# Shaping a minibinder for serine acetyltransferase

The target is serine acetyltransferase from Pseudomonadota, an enzyme of cysteine biosynthesis. The sequence shown may be just one domain of it.

Target sequence: MTFFEDLRAAREGVLSLGFWALQVYRFGHLRYRFQSKLVRYPLGALHIVLSKVAEMLCGVTIGVSAKIGRRLVIEHSGAIVVHGNAVLGDDCIIRQGVTIGNRYMDKPLDAPVIGQRVNIGAGAKILGAVHIGDDAEIGANAVVLKDVPAGAVAVGVPARIILRKSEL

Starting binder, 64 residues: SDFEEYDKLAAKNLYKAFLKNGLSKEQAKKAVKYRREKYPALAADPDDPLFKQMVKVLVKKFKQ

Predicted starting complex, target first:
């Protein structure tokens, strides 16, 4: 069950605000298991309320349509935005101030596709239709506007890509 | 998988919305396939602003 996998990954367990913000996002999918408007609409309304509580208390906004894998760790909540078209694979880490979103107003569907085990530093901005490979590391406050190969490190504003020797 | 049921619902709802917005059956099928490959996230709710944006963008792209 994804709930226990997420809980097990959270360093502070049930005290983690990031963990609970993540559960609000996952609850937002529950209404799609029902065909009845008598069930779907009340669940949708509850999700809207819970999402506002998560934004106010945890500082986390996750688009309900985002595809977020298992065991996402949100270390230090606050000022986190994840676009509804974003994809994050399993075992990722995000931190306070991270934005995963579109880049251009005239390309509103563009959002990052992020692989597995990606470690994203505090304040990083990953913007546009970029692909972040498995095991990549994104430096704190990096502004990532281009694809990042698997296992690579992206740092700076705009981010530059640093390949590791083991990949060569 | 955890997302398979939502993806089926998204495909169904998008297909209906594409037809309603003037795509042919063939155009709507192509648009659903393109969306599944290009935008793998889960825009399943017709009342969601992102769903409406997706319909707008893809209808413009696939209407000939």

The site on the target spans a helix from Tyr25 to Arg33 and loops around Ser65, Asn85 and Leu109. The binder meets it with helix 1, helix 3 and the loop leading into helix 3. All structures and binding effects here are computed, not measured.

Each round makes one or two swaps in the parent, the best design so far. Swaps always refer to binder residues.

## Helix 1 and the target helix

Q: True or false: Y6W is predicted to bind less tightly than the parent, here the starting design.

A: False; predicted binding is roughly equal. Binder Tyr6 lies against target His29 and Tyr32 and hydrogen-bonds to the His29 backbone. Tryptophan keeps both neighbours but loses the bond. The parent stays.

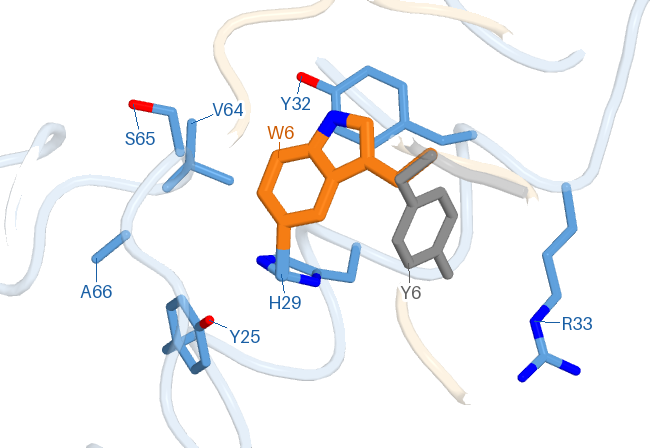
Y6W near target His29 and Tyr32, with the old side chain gray, the new one orange and target residues blue. Only one of the repeated predictions is pictured each time, with dashes for its possible hydrogen bonds; only those that persist from model to model count as bonds in the text.

Q: What happens to binding if we go with D2W/D45W?

A: Predicted binding gets weaker. Binder Asp2 in helix 1 and Asp45 in the loop lose salt bridges to target Arg70 and Arg31, respectively. Trp2 instead meets target His29 and Arg33, and Trp45 meets Tyr32 and Arg40. Bulky rings may be poor substitutes for acids among these arginines.

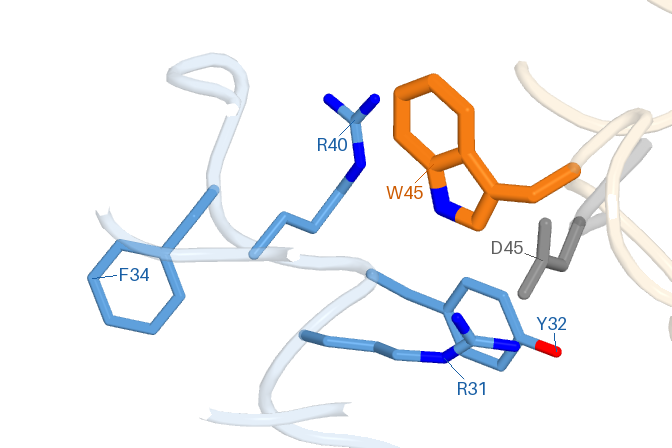
D45W with target Arg31, Tyr32 and Arg40.

Q: How does D2P/L9F change binding?

A: It leaves modelled binding about as is. Proline gives up the salt bridge to target Arg70, while phenylalanine, further along helix 1, keeps leucine's contact with target Tyr32 and adds Arg40. Loss and gain may cancel; neither swap is kept.

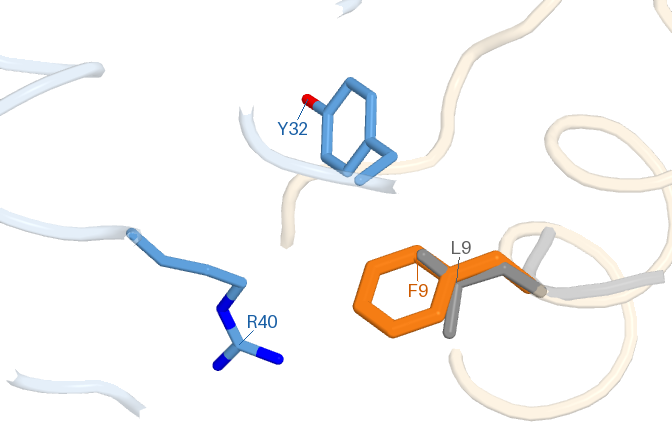
L9F with target Tyr32 and Arg40.

Q: True or false: Y6F/V57E is expected to bind less tightly than the parent.

A: False; expected binding is similar. Lacking a hydroxyl, binder Phe6 loses the backbone bond but rests against target His29, Tyr32 and now Arg33. In helix 3, Glu57 touches target Leu109 as valine does. The parent stays.

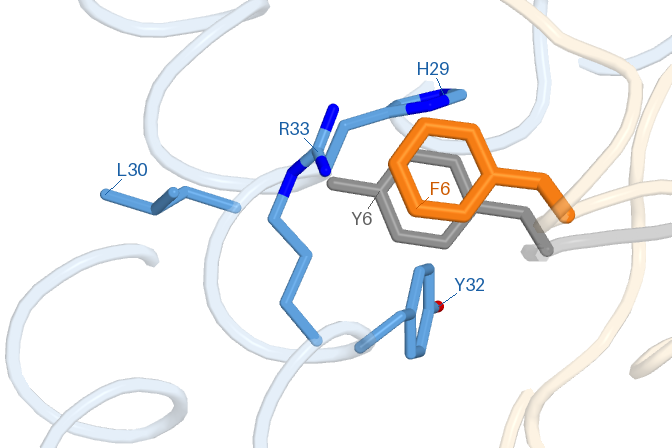
Y6F with target His29, Tyr32 and Arg33.

Q: What happens with D2W alone?

A: Computed binding weakens. The salt bridge to target Arg70 goes, and tryptophan finds no lasting partner. Proline also loses that bridge, with no net cost alongside L9F, so the missing charge may not be the whole explanation.

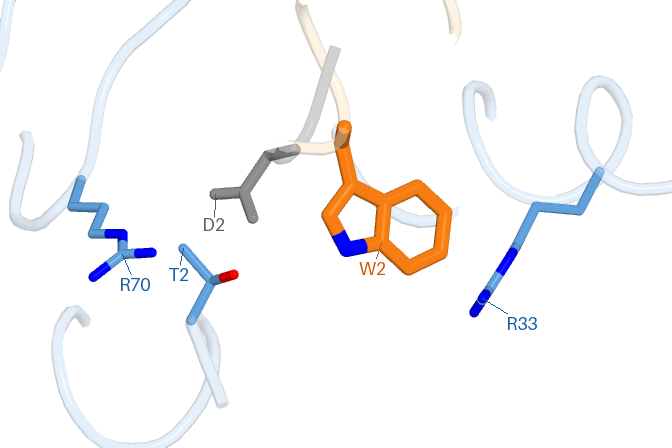
D2W with target Arg33 and Arg70.

## The binder's loop and helix 3

Q: Briefly, how does L50W/Q53W change binding?

A: It erodes predicted binding. In helix 3, Leu50 sits against target His83, Gly84 and Asn85; tryptophan loses Asn85. Trp53 keeps glutamine's contact with target Pro108. Although binder Asp45 gains a backbone hydrogen bond with target Tyr32, the two large rings may fit these loops poorly.

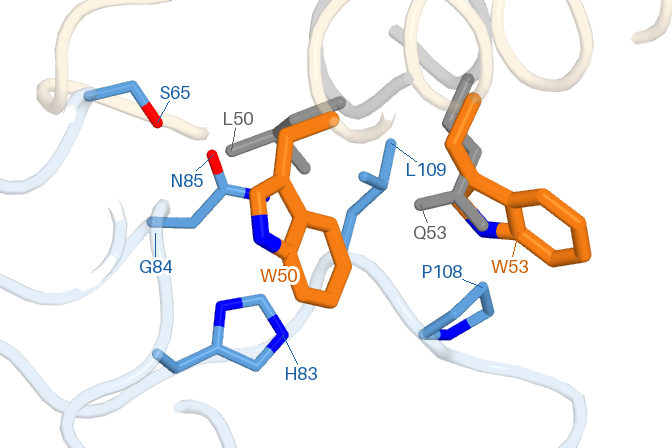
L50W/Q53W with target His83, Gly84, Asn85 and Pro108.

Q: True or false: L42K/D48Y is predicted to bind less tightly than the parent.

A: True, the prediction is weaker binding. In the binder's loop, Leu42 shares a backbone-to-backbone hydrogen bond with target Ser65, which lysine only grazes. Tyr48 replaces a scarcely engaged aspartate, bonding to target Arg31 and touching Val64, yet the pair still does worse.

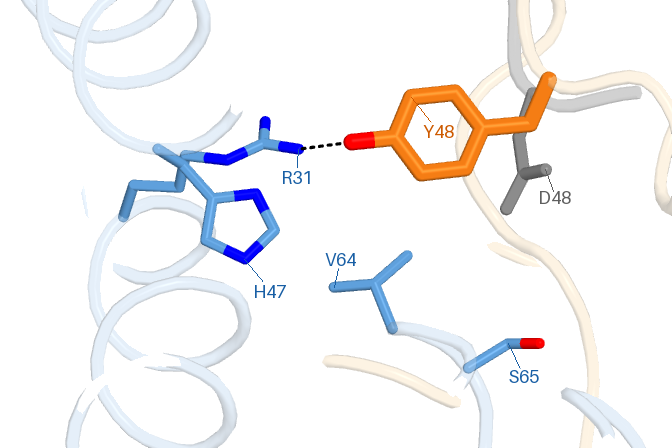
D48Y with target Arg31, Val64 and Ser65.

Q: What happens to binding with A41E/L42S?

A: Very little, by prediction. Binder Glu41 keeps alanine's contact with target Asn85 and adds Lys67, while Ser42 loses the backbone bond to Ser65. Binder Phe3 and Pro40 also let go of target Ile68 and Val87. The parent stays.

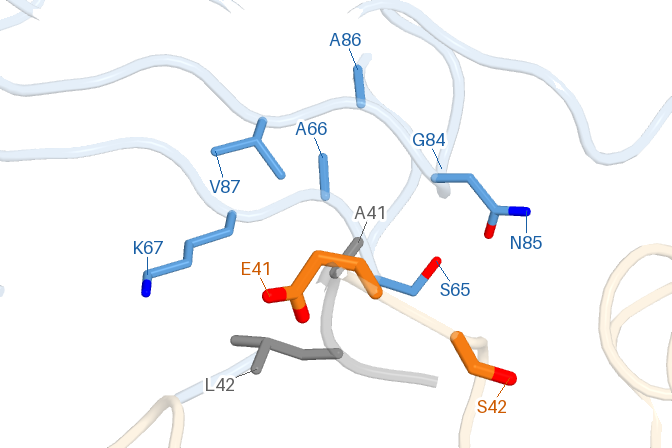
A41E/L42S with target Ser65, Lys67 and Asn85.

Q: How, in short, does Y39M/L50Q change binding?

A: It leaves computed binding about level. In the loop, Met39 takes over tyrosine's contact with target Leu109, while Gln50 leaves the target's His83 loop for Ser65. Gains elsewhere, including a salt bridge from binder Asp45 to target Arg40, may compensate. The starting design remains the parent.

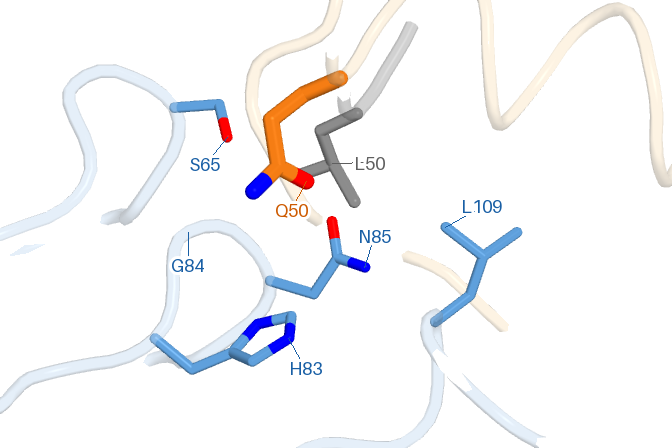
L50Q with target Ser65, His83, Gly84 and Asn85.

## Around target His29 and Lys67

Q: True or false: F3D/Y39L is modelled to bind less tightly than the parent.

A: True, modelled binding is weaker. In the parent, Phe3 of helix 1 nestles among target His29, Lys67 and Ile68, and Tyr39 touches Leu109. The variant cannot be placed reliably, so its contacts are unknown; losing two aromatic rings is a plausible cause.

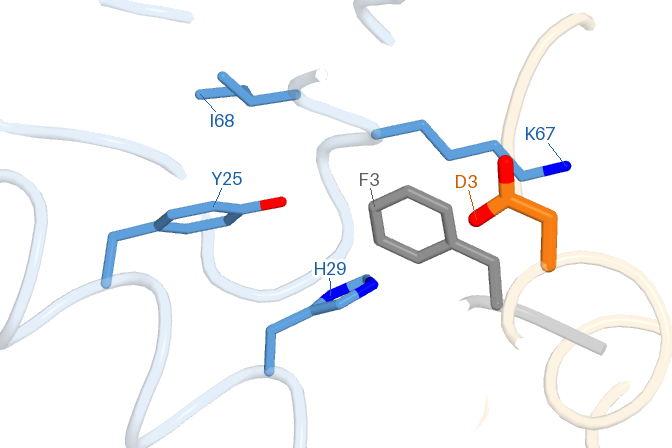
F3D with target His29, Lys67 and Ile68.

Q: What happens if we go with F3Y?

A: Predicted binding improves. The ring keeps its neighbours and adds hydrogen bonds to target Tyr25 and the Ile68 backbone, while binder Tyr6 gains one to target Arg33. This spot seems to suit a ring with a polar tip. F3Y joins the parent.

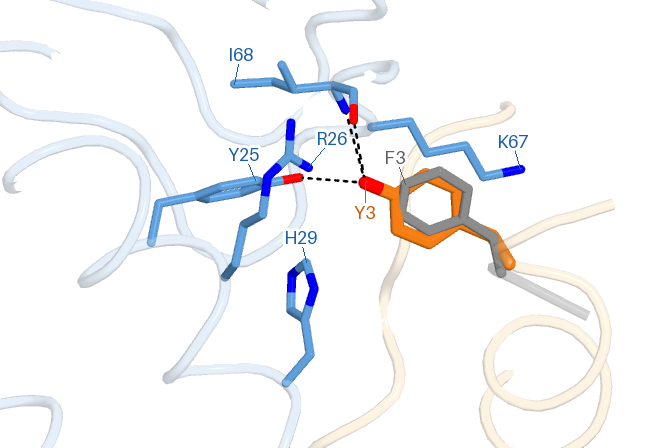
F3Y with target Tyr25, His29, Lys67 and Ile68.

Q: How does D7E change binding?

A: It erodes expected binding. Asp7 in helix 1 only brushes target Lys67, and the longer glutamate holds no stable contact. The contacts do not explain the loss.

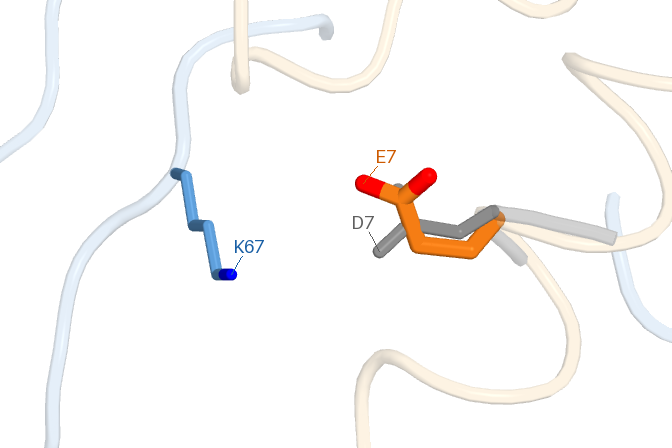
D7E with target Lys67.

## The target loops and the start of helix 1

Q: True or false: V57E alone is predicted to bind less tightly than the parent.

A: True, predicted binding drops. Either side chain reaches target Leu109, but binder Leu42 loses its packing against target Ser65. A charge beside leucine may be unfavorable, though the level result of Y6F/V57E suggests any cost depends on context.

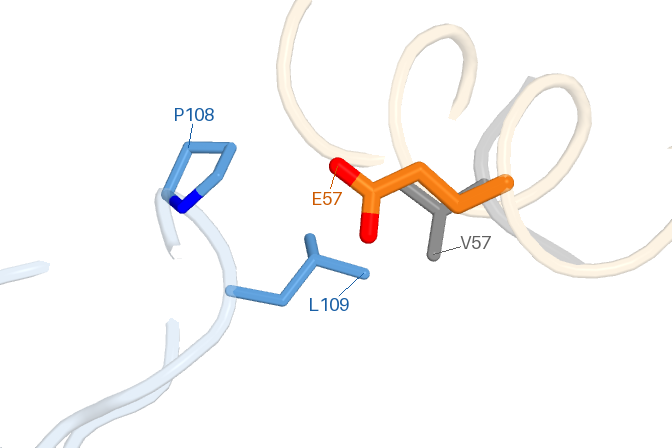
V57E with target Pro108 and Leu109.

Q: What happens to binding with D2H/A43V?

A: Modelled binding gets weaker. Histidine forfeits the salt bridge to target Arg70 and hardly reaches Arg33. In the loop, Val43 meets target Ser65 more fully than alanine does. However, binder Tyr6 loses its bond to Arg33, and binder Leu42 and Ala44 lose packing against target Ser65 and Tyr32.

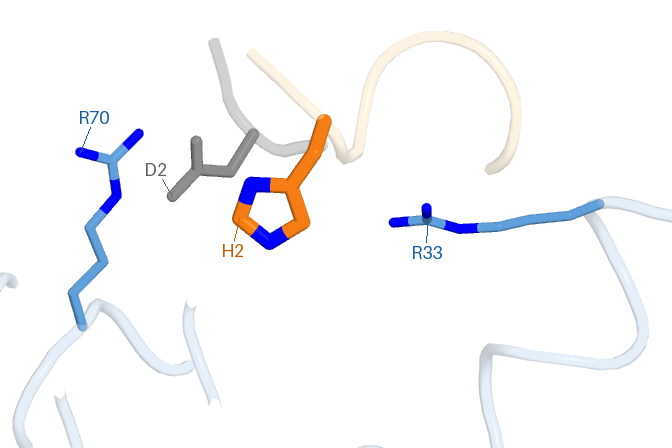
D2H with target Arg33 and Arg70.

Q: Briefly, how does L42G/V57E change binding?

A: It boosts predicted binding. Gly42 gives up leucine's packing and backbone bond with target Ser65, while Glu57 stays against Leu109. Helix 1 changes partners: Asp2 bridges to target Arg33 instead of Arg70, Tyr3 trades Ile68 for the Ser65 backbone, and Tyr6 reaches Ser65.

Since V57E alone does worse in the same parent, the gain points to glycine, whose smallness and flexibility may let the binder resettle. Both swaps carry forward.

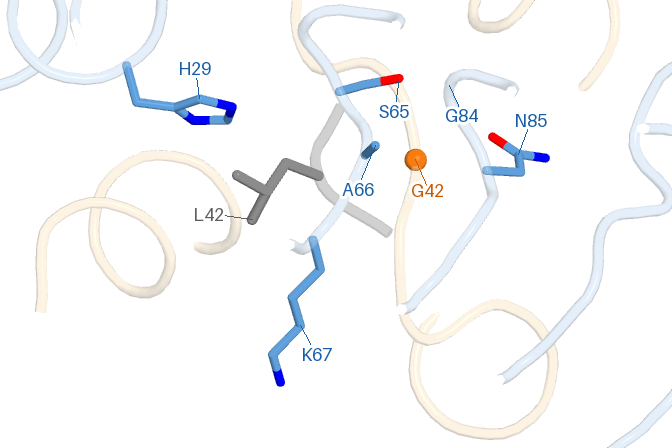
L42G with target Ser65, Gly84 and Asn85.

Q: True or false: Y3D is expected to bind less tightly than the parent.

A: True, expected binding falls. Binder Tyr3 touches target His29, Ala66 and Lys67 and bonds to the Ser65 backbone; aspartate retains only Lys67. Binder Asp45 gains contacts with target Arg31 and Tyr32, but these apparently cannot replace the ring.

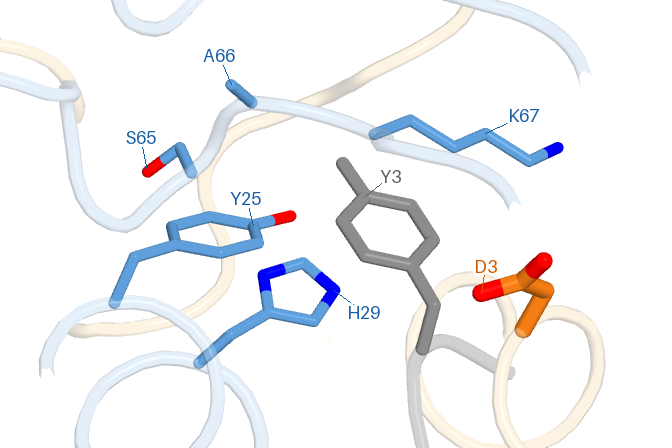
Y3D with target His29, Ser65, Ala66 and Lys67.

Q: What happens with D2H/A43V in the current parent?

A: Computed binding improves. Replacing aspartate's salt bridge, binder His2 hydrogen-bonds to target Arg33 and to the side chain and backbone of His29, and leans on Leu30. Val43 again settles against target Ser65, and binder Tyr3 returns to its bonds with Tyr25 and Ile68.

The same pair does worse before L42G/V57E, so that rearrangement probably brings histidine within reach of its partners. Both swaps join the parent, their separate contributions unknown.

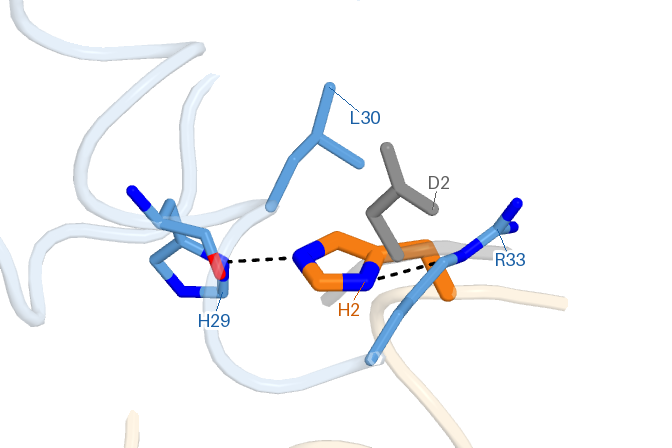
D2H with target His29, Leu30 and Arg33.

## The two flanks of the site

Q: How, in short, does Q53I change binding?

A: It leaves predicted binding much as is. Isoleucine touches target Pro108 and Leu109 just as glutamine does, and binder Asp45 gains a salt bridge to target Arg31. A more hydrophobic side chain brings no evident benefit, so the parent stays.

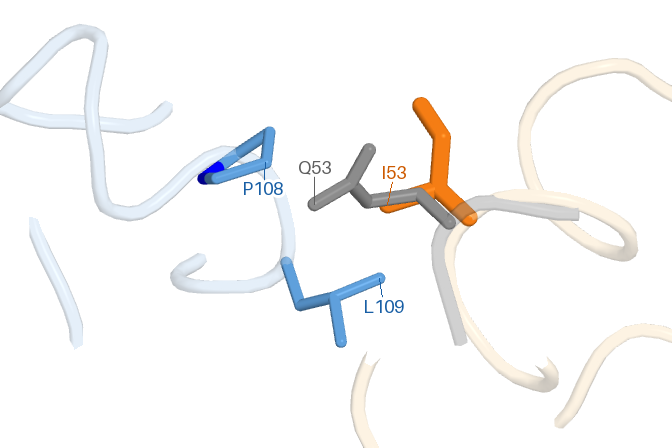
Q53I with target Pro108 and Leu109.

Q: True or false: Y3R/Y6R is predicted to bind less tightly than the parent.

A: True, predicted binding is far weaker. Binder Arg3 forms a salt bridge with target Asp90 but abandons Tyr25, His29 and Ile68. Arg6 keeps tyrosine's neighbours and adds hydrogen bonds, yet binder His2 loses its hold on target His29. Flexible, charged chains seem unable to reproduce the cluster of rings there.

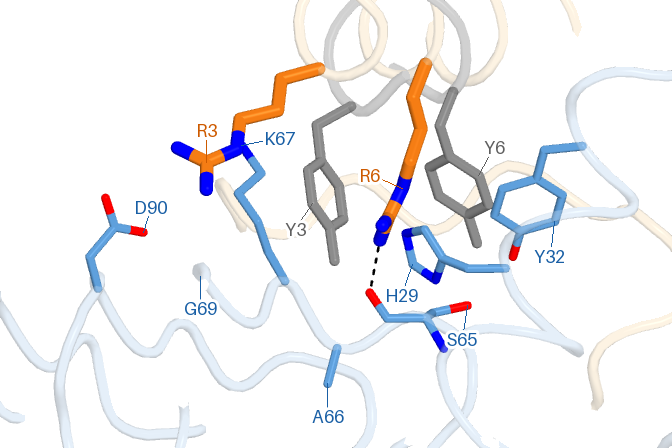
Y3R/Y6R with target His29, Tyr32, Ser65, Lys67 and Asp90.

## The whole interface

The best design is D2H/F3Y/L42G/A43V/V57E. It is predicted to bind far better than the start, and its interface is modelled with confidence.

Final sequence: SHYEEYDKLAAKNLYKAFLKNGLSKEQAKKAVKYRREKYPAGVADPDDPLFKQMVKELVKKFKQ

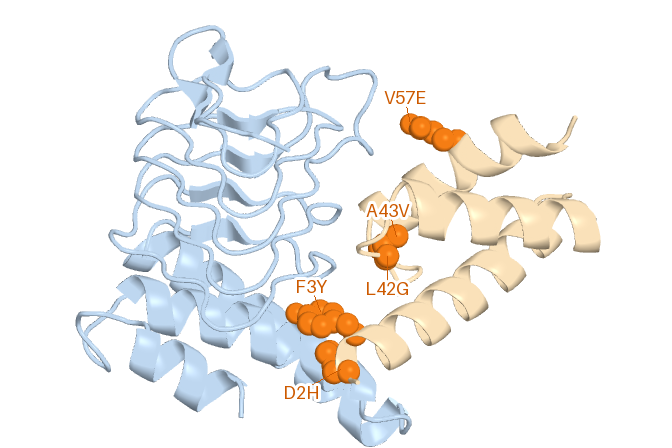
The final complex, with the target pale blue, the binder pale orange and side chains that differ from the start as orange spheres.

The predictions favor a cluster of rings from helix 1 around target His29. Binder position 3 does best with tyrosine, which combines packing with hydrogen bonds to target Tyr25 and Ile68. Position 6 appears to accept several aromatics. Histidine at position 2, paired with valine at 43, is favored only once L42G/V57E is in place.

In the binder's loop, the predictions favor glycine at 42, tested alongside Glu57. Binder Pro40, Ala41 and Leu50 cover the target's Asn85 loop with compact nonpolar side chains. Binder Tyr39, Gln53, Met54 and Glu57 surround target Leu109, with position 53 accepting either glutamine or isoleucine.

The predictions argue against aspartate at binder position 3, arginines at 3 and 6 together, tryptophan at 2 or at both 50 and 53, the L42K/D48Y pair, glutamate at 7, and V57E on its own. New salt bridges are no guarantee of a predicted gain, and a rejected swap can deserve another try after the interface shifts.